The target is a DUF1801 domain-containing protein from Kocuria.

Target sequence: MPMPKGIGAEDYSARLEPHQRPHLEALRDLSRRVAPHAREVLKWNQPTYVLDDNTTLGMLWNFKHHCSLRFTPEFFAPRQSRVAAAGEGYGAGFIKLPYDRPLPITLLESLMRDRLPDQGA

Starting minibinder sequence: MFEFFPKEFREVVKTPEGKEALKRAGEISAGALMDAISVVLENPNASREQLRKKLLDQVNISAEIIDRHIDTLIFLRDKYKEAKKKKQ

In silico complex, binder last:
């Protein structure tokens, strides 16, 4: 079901199951902290963070027992070893984040900041 | 829509067979369909029964909808596997 125009991320949070909400809200907070000027939009009912140059920082996906932080597969592929070394599950373009484990905030922030076009300017 | 899936899967969905598969699965909402596709692509070697259990456990679609479309989802996964092998 596509979201009607004008329904925002707060409606998304209200639709989460209680066990999903802490992780997804923490990821939304992290995304806003890393990229405070990014636009949060819903694509396929998933929070998506779009940077000023219209590239996508990342997308949050929620499943029943885990969520995922999704990047493009091309961006993520060279960073997979860092994720594996941290002991986290992953797939093509995404890191898997079980709701019953703590979020690896430092790792996630590192990945998101790698996506930003210019942190030195 | 598919920019966050692997390049080889994006190729599959552009083929006539891939488009027809997505159309057959059209009763699944767009979000749930993306979730289901993600599950099957993540599990390239899972049997039909293993995939059925994972879909029931991980995606918000009924057992009836899963059973009606699981072979279509497996078809998409297997086409992705074929496309991925050609790129290696």
């Amino acid at each position: 079901m596509p979201m009607p125009k004008g329904i925002g991320a707060e409606d998304y949070s209200a639709r989460l199951e209680p066990h999903q909400r802490p992780h997804l809200e923490a990821l939304r907070d992290l995304s806003r902290r890393v990229a405070p000027h990014a636009r949060e939009v819903l694509k396929w009912n998933q929070p998506t963070y779009v940077l000023d140059d219209n590239t996508t920082l990342g997308m949050l996906w929620n499943f029943k027992h885990h969520c995922s932080l999704r990047f493009t597969p091309e961006f993520f592929a060279p960073r997979q070893s860092r994720v594996a070394a941290a002991g986290e599950g992953y797939g093509a373009g995404f890191i898997k984040l079980p709701y019953d484990r703590p979020l690896p905030i430092t790792l996630l922030e590192s990945l998101m900041r790698d996506r930003l076009p210019d942190q030195g300017a | 829509m598919f920019e966050f899936f692997p390049k080889e899967f994006r190729e599959v969905v552009k083929t006539p067979e891939g488009k027809e598969a997505l159309k057959r699965a059209g009763e699944i909402s767009a979000g749930a369909l993306m979730d289901a596709i993600s599950v099957v692509l993540e599990n390239p070697n899972a049997s039909r029964e293993q995939l059925r259990k994972k879909l029931l456990d991980q995606v918000n679609i009924s057992a009836e909808i899963i059973d009606r479309h699981i072979d279509t989802l497996i078809f998409l996964r297997d086409k992705y596997k074929e496309a991925k092998k050609k790129k290696q």

Every structure and effect on binding here is a computed prediction, presumably a reasonable guess, and none has been measured.

The first round makes Lys7Glu + Asp57Pro in the binder, and predicted affinity falls below that of the starting design, which remains the incumbent. Neither design can be placed reliably on the target, so there are no contacts to compare. Proline may disturb helix 4, since it has no backbone NH to donate, but its effect cannot be separated from the charge reversal in helix 1.

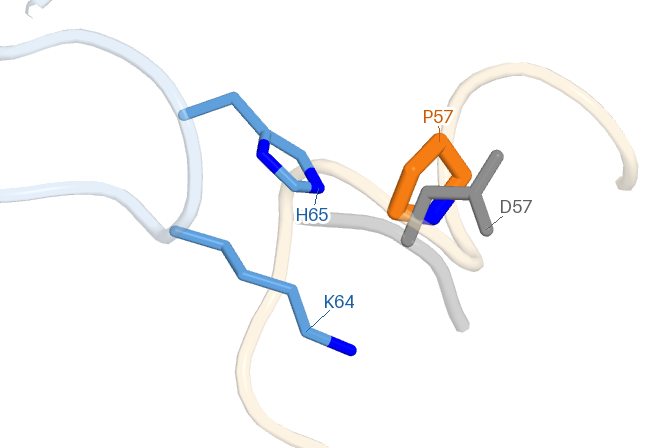
Asp57Pro is shown with target Lys64 and His65, with the old side chain gray, the new one orange and target residues blue, as in all the close-ups. Throughout, dashed lines are the polar contacts of just the one model drawn; the description keeps to bonds found in a majority of the models.

With Val59Leu, the binder is expected to bind more readily, and this becomes the incumbent. A defined complex now emerges, in which Leu59, in the loop after helix 4, rests against target Phe63 while its backbone hydrogen-bonds to target Lys64. Leucine reaches one carbon farther than valine, which plausibly lets it meet the aromatic ring and settle the loop.

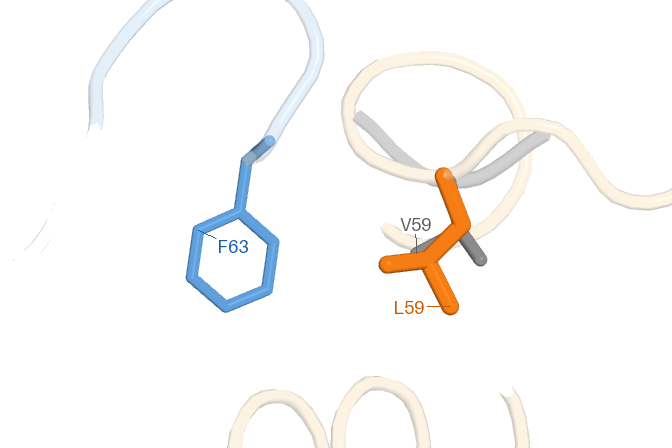
Val59Leu is shown with target Phe63.

In the Gln58Glu variant, the modelled hold on the target is essentially unchanged, and the incumbent stays. Either residue, at the end of helix 4, makes a main-chain hydrogen bond to the main chain of target Lys64, an interaction that needs no particular side-chain charge. Elsewhere, binder Phe2 loses its contact with target Trp44 at no apparent cost.

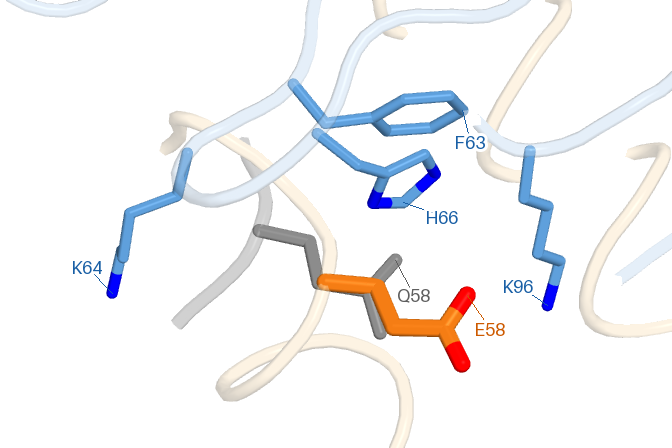
Gln58Glu is shown with target Phe63, Lys64, His66 and Lys96.

Glu3Gly + Pro6Met leaves predicted affinity far below the incumbent's. Both original residues lie in the binder's N-terminal loop and only graze the target, Glu3 at Thr56, Thr72 and Pro73, and Pro6 at Pro73 and Ala92, yet the variant has no dependable placement. Adding a glycine while removing a proline may make the loop too flexible, though either mutation could be responsible.

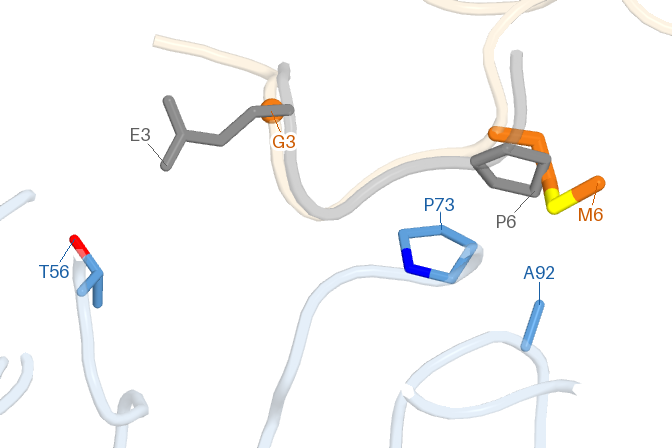
Glu3Gly + Pro6Met is shown with target Thr56, Pro73 and Ala92.

Carrying Val39Ala, the binder is predicted to bind less readily. Val39, in helix 3, only brushes target Phe63, but with alanine the docking becomes uncertain. So light a contact hardly explains the loss; perhaps the valine also supports its neighbours in the binder.

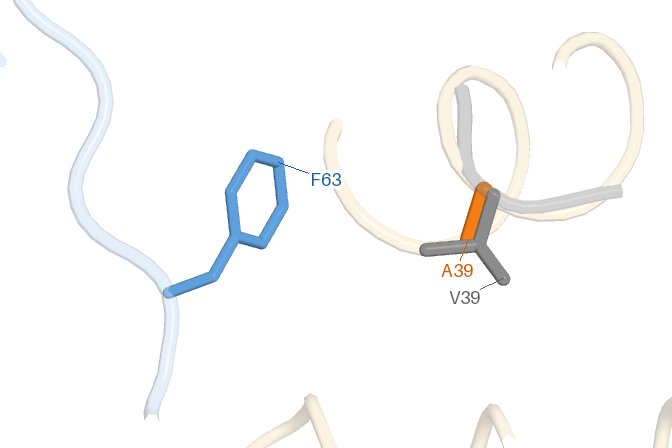
Val39Ala is shown with target Phe63.

In the Met1Pro variant, the computed hold is about the same, and the mutation is not kept. Proline lies against target Trp44 as methionine does, suggesting that either nonpolar side chain can cover the indole from the binder's tip. A salt bridge also appears between binder Glu42 and target Lys96, without a net benefit.

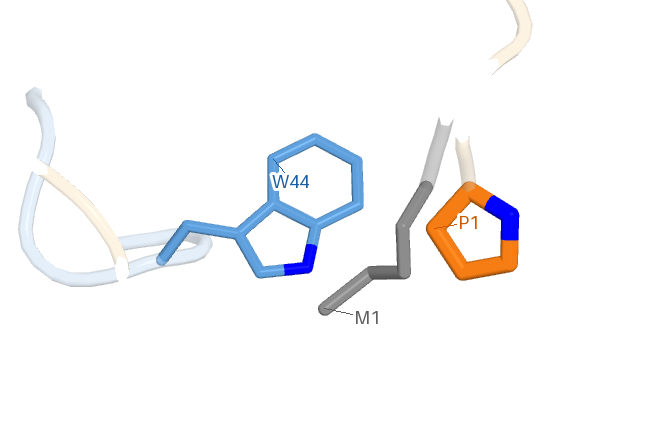
Met1Pro is shown with target Trp44.

Lys7Arg roughly retains the predicted affinity, so the incumbent stands. Lys7, in helix 1, makes only glancing contact with target Glu74, and arginine finds no consistent partner. The swap preserves the positive charge at a position that seems to contribute little directly.

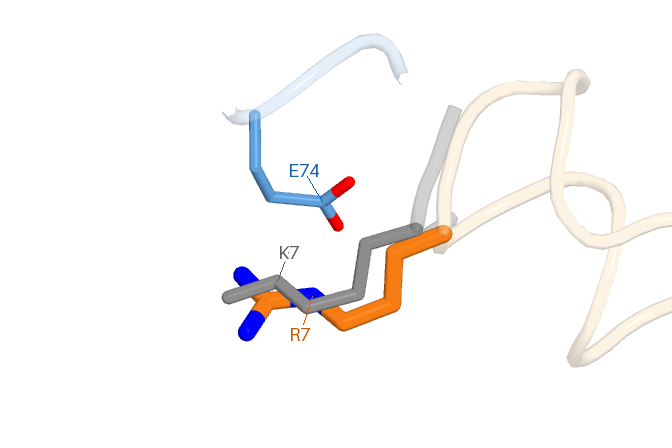
Lys7Arg is shown with target Glu74.

With Ser38Trp, the binder is expected to engage the target less readily. Ser38, in helix 3, sits against target Trp61 and hydrogen-bonds to target Arg70, whereas the variant has no well-defined binding mode. The likely trouble is that tryptophan removes the hydroxyl and puts a large ring where the two proteins already approach closely.

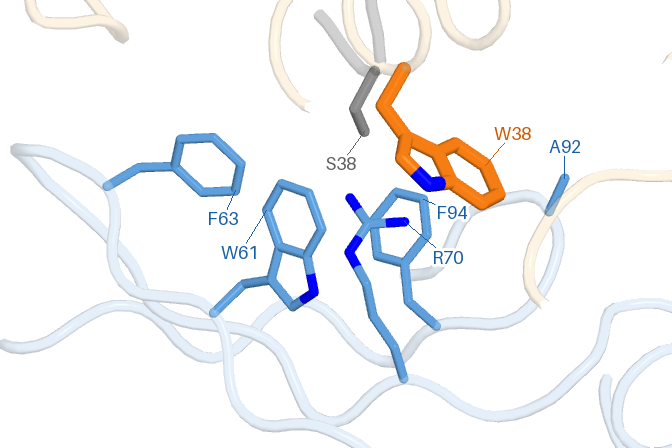
Ser38Trp is shown with target Trp61, Phe63, Arg70, Ala92 and Phe94.

In the Phe4Ser variant, the predicted hold is much weaker. From the N-terminal loop, Phe4 nestles among target Thr56, Met59, Arg70, Phe71 and Thr72, and its backbone hydrogen-bonds to that arginine. With serine, no reliable complex forms. The ring appears to be an anchor, filling a space that a small polar side chain would leave empty.

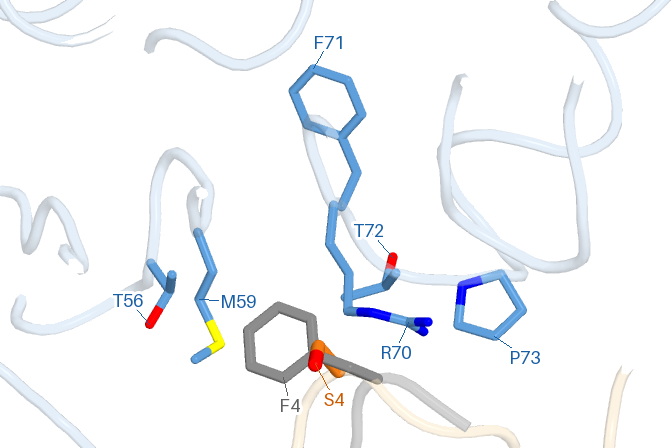
Phe4Ser is shown with target Thr56, Met59, Arg70, Phe71, Thr72 and Pro73.

Phe4Arg also lowers predicted affinity sharply from the incumbent's. The phenylalanine's packing again gives way to an uncertain placement, so bulk alone seems insufficient. Arginine has a different shape and would bring positive charge into a partly nonpolar site beside target Arg70.

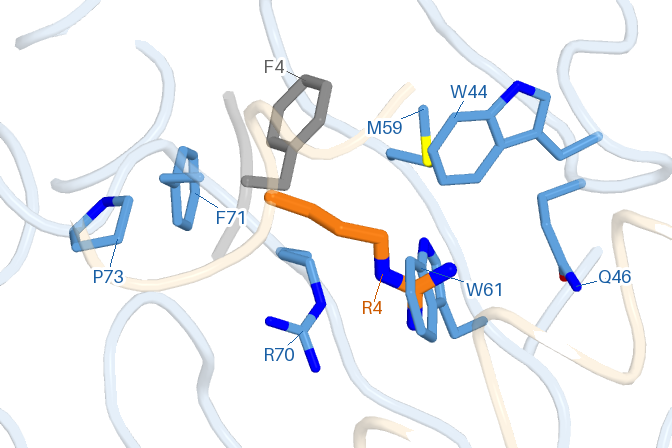
Phe4Arg, laid onto the earlier design's pose, is shown with target residues including Met59, Trp61, Arg70 and Phe71.

Given Phe2Tyr, the binder is modelled to bind about as before, and the incumbent is unchanged. Phe2, in the same loop, leans on target Trp44, while tyrosine keeps no lasting contact with the target. As with Gln58Glu, this ring-to-ring contact looks dispensable.

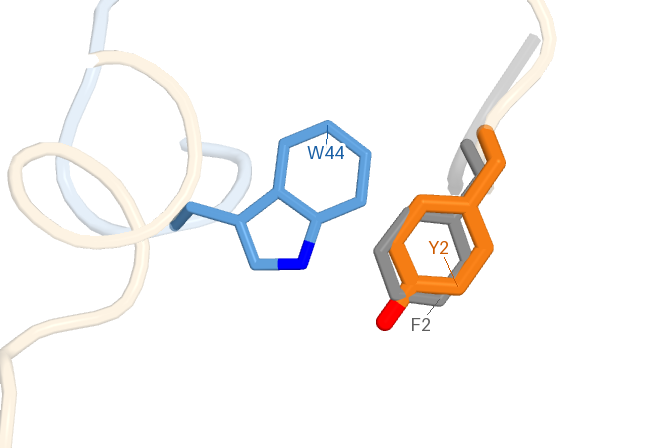
Phe2Tyr is shown with target Trp44.

In the Phe2His variant, the computed hold is weaker, and the binder no longer settles in a clear position. Losing the contact with target Trp44 cannot be the whole explanation, because tyrosine loses it harmlessly. Possibly the loop itself needs a larger, more hydrophobic ring than histidine offers.

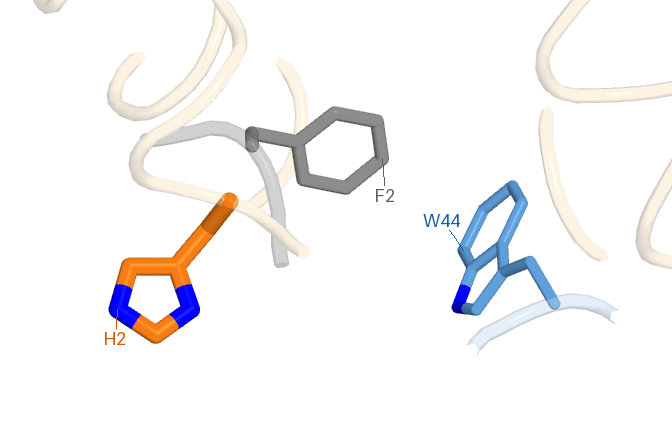
Phe2His is shown with target Trp44.

Arg10Leu diminishes predicted affinity relative to the incumbent. Arg10, in helix 1, forms a salt bridge with target Glu74, and the leucine variant cannot be docked with confidence. Leucine has neither the charge nor the reach to pair with that carboxylate, which suggests that the bridge helps to orient the binder.

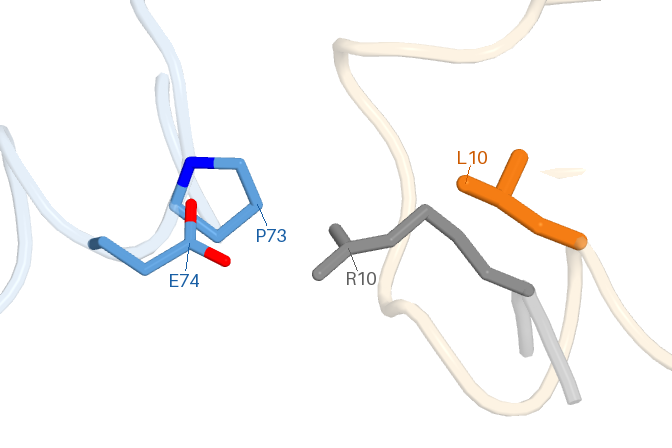
Arg10Leu is shown with target Pro73 and Glu74.

With Phe2Asn + Phe4Trp, the binder is expected to bind far less readily. The incumbent has Phe2 on target Trp44 and Phe4 in the site around target Met59 and Phe71; the variant has no trustworthy arrangement. Tryptophan may be too large for that site, or asparagine too polar for the loop, and this round cannot distinguish the two.

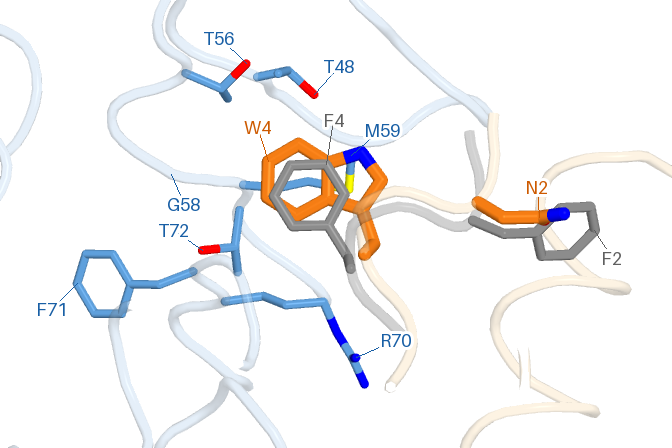
Phe2Asn + Phe4Trp is shown with target residues including Thr56, Met59, Arg70, Phe71 and Thr72.

In the Asp35Tyr + Gln58Glu variant, the predicted hold is much stronger, and both mutations pass into the new incumbent. Asp35, in helix 3, hydrogen-bonds to target Gln46 and lies against target Phe63. Tyrosine keeps those interactions, adds packing against target Gln46, Trp61 and Asn62, and hydrogen-bonds to that asparagine's side chain and backbone. Binder Glu58 preserves the main-chain bond to target Lys64, and binder Phe2 again leaves target Trp44. Since Gln58Glu alone is neutral, the gain most likely comes from Tyr35 reaching farther across the target's strands.

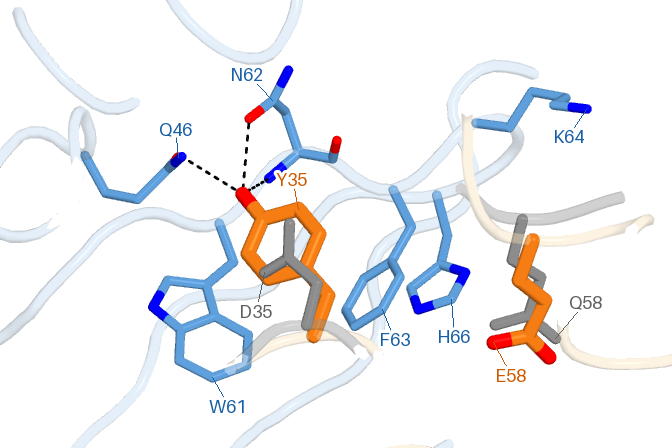
Asp35Tyr + Gln58Glu is shown with target Gln46, Trp61, Asn62, Phe63, Lys64 and His66.

Phe5Tyr leaves predicted affinity about level with the new incumbent's and is not carried forward. Either ring at this loop position only skims target Trp61 and Pro73, so the added hydroxyl apparently meets neither a partner nor an obstacle.

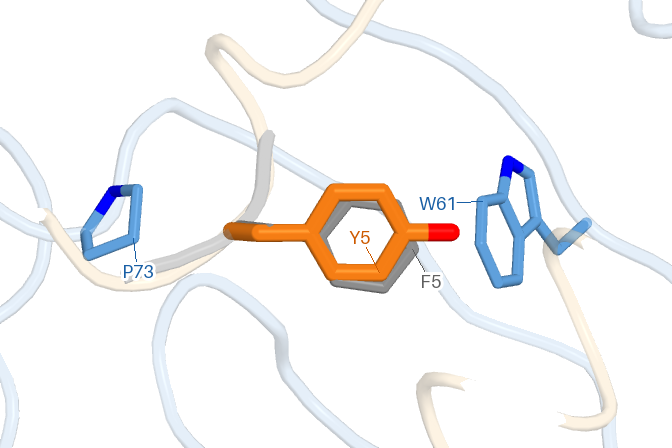
Phe5Tyr is shown with target Trp61 and Pro73.

With Val39Ile, the binder is computed to bind less readily. Isoleucine makes fuller contact with target Phe63 than valine does, but binder Glu42 comes away from target Gly91, and the backbone of binder Leu59 loses its hydrogen bond to target Lys64. The extra carbon may wedge the surfaces apart, so that one closer contact costs others. With alanine also unfavorable, valine seems about the size this position accommodates.

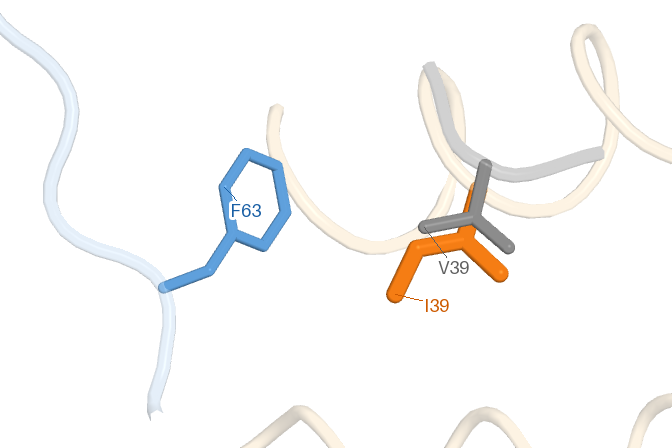
Val39Ile is shown with target Phe63.

In the Glu58Asp variant, the modelled hold is far weaker. Glu58 bonds to target Lys64 through its main chain, which aspartate could in principle do too, yet the complex becomes ill-defined. The contacts do not account for this. Aspartate is less favorable in helices than glutamate or glutamine, and it may distort the end of helix 4, where that backbone is presented.

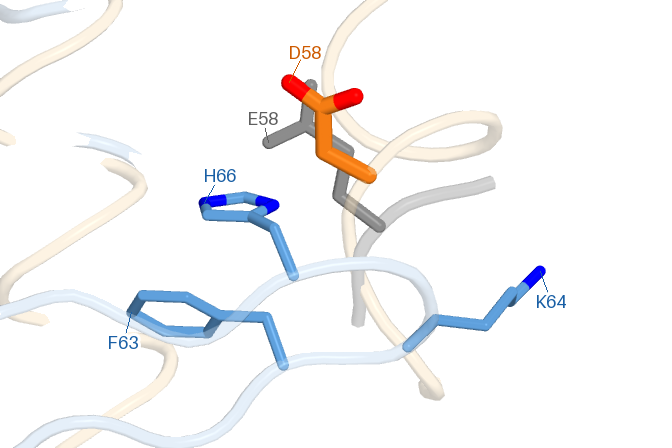
Glu58Asp is shown with target Phe63, Lys64 and His66.

Tyr35Lys improves predicted affinity over the incumbent and is kept. Lysine still lies along target Gln46, Trp61 and Phe63 and hydrogen-bonds to the backbone of target Asn62, but gives up tyrosine's other hydrogen bonds and its packing against that asparagine. Elsewhere, binder Asp57 gains a hydrogen bond to target His65, while binder Phe4 loses its backbone bond to target Arg70 and binder Ser38 comes off target Trp61. This mixed exchange does not clearly explain the gain. What lysine and tyrosine share, and aspartate lacks, is a long nonpolar stretch ending in a hydrogen-bond donor, and the more flexible lysine may let the rest of the interface seat better.

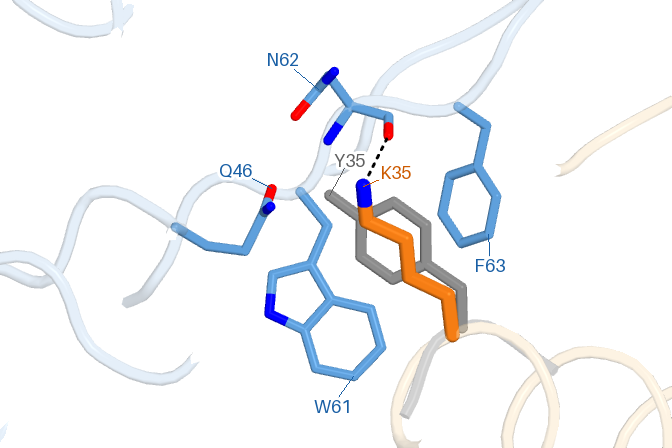
Tyr35Lys is shown with target Gln46, Trp61, Asn62 and Phe63.

This last incumbent is the best design overall. It differs from the start by Asp35Lys + Gln58Glu + Val59Leu, is predicted to bind far better, and has a confidently modelled interface.

Final sequence: MFEFFPKEFREVVKTPEGKEALKRAGEISAGALMKAISVVLENPNASREQLRKKLLDELNISAEIIDRHIDTLIFLRDKYKEAKKKKQ

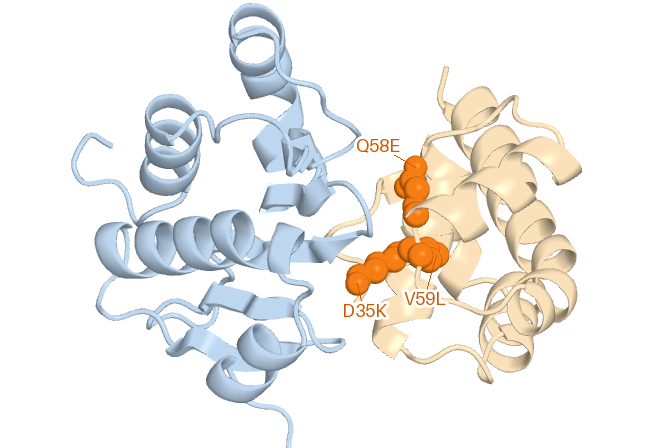
The whole final complex is shown with the target pale blue, the binder pale orange and the side chains that differ from the start as orange spheres.

The predictions favor a binder that covers the target's aromatic strand residues Trp61 and Phe63 and hydrogen-bonds to the neighbouring backbone at Asn62 and Lys64. Binder position 35 does best with a long side chain tipped by a donor, lysine ahead of tyrosine and both ahead of aspartate. Position 59 prefers leucine to valine against target Phe63, and position 58 takes glutamate or glutamine while its main chain pairs with target Lys64.

Around these, the models favor keeping binder Phe4 in the site by target Met59 and Phe71, Arg10 opposite target Glu74, a small polar Ser38 beside target Arg70, and valine at 39. In the final complex, binder Met34 also covers target Trp44 and Trp61, and binder Glu42 meets target Gly91, Ala92 and Phe94, though neither position is tested by mutation.

Binder positions 1, 2, 5 and 7 tolerate Met1Pro, Phe2Tyr, Phe5Tyr and Lys7Arg without predicted gain. The predictions argue against a small polar or charged residue at 4, histidine at 2, leucine in place of the salt-bridging arginine at 10, a bulky ring at 38, a smaller or larger side chain at 39, and aspartate at 58. They also suggest caution with glycine and proline changes that could reshape the N-terminal loop or helix 4, although that evidence comes only from paired mutations.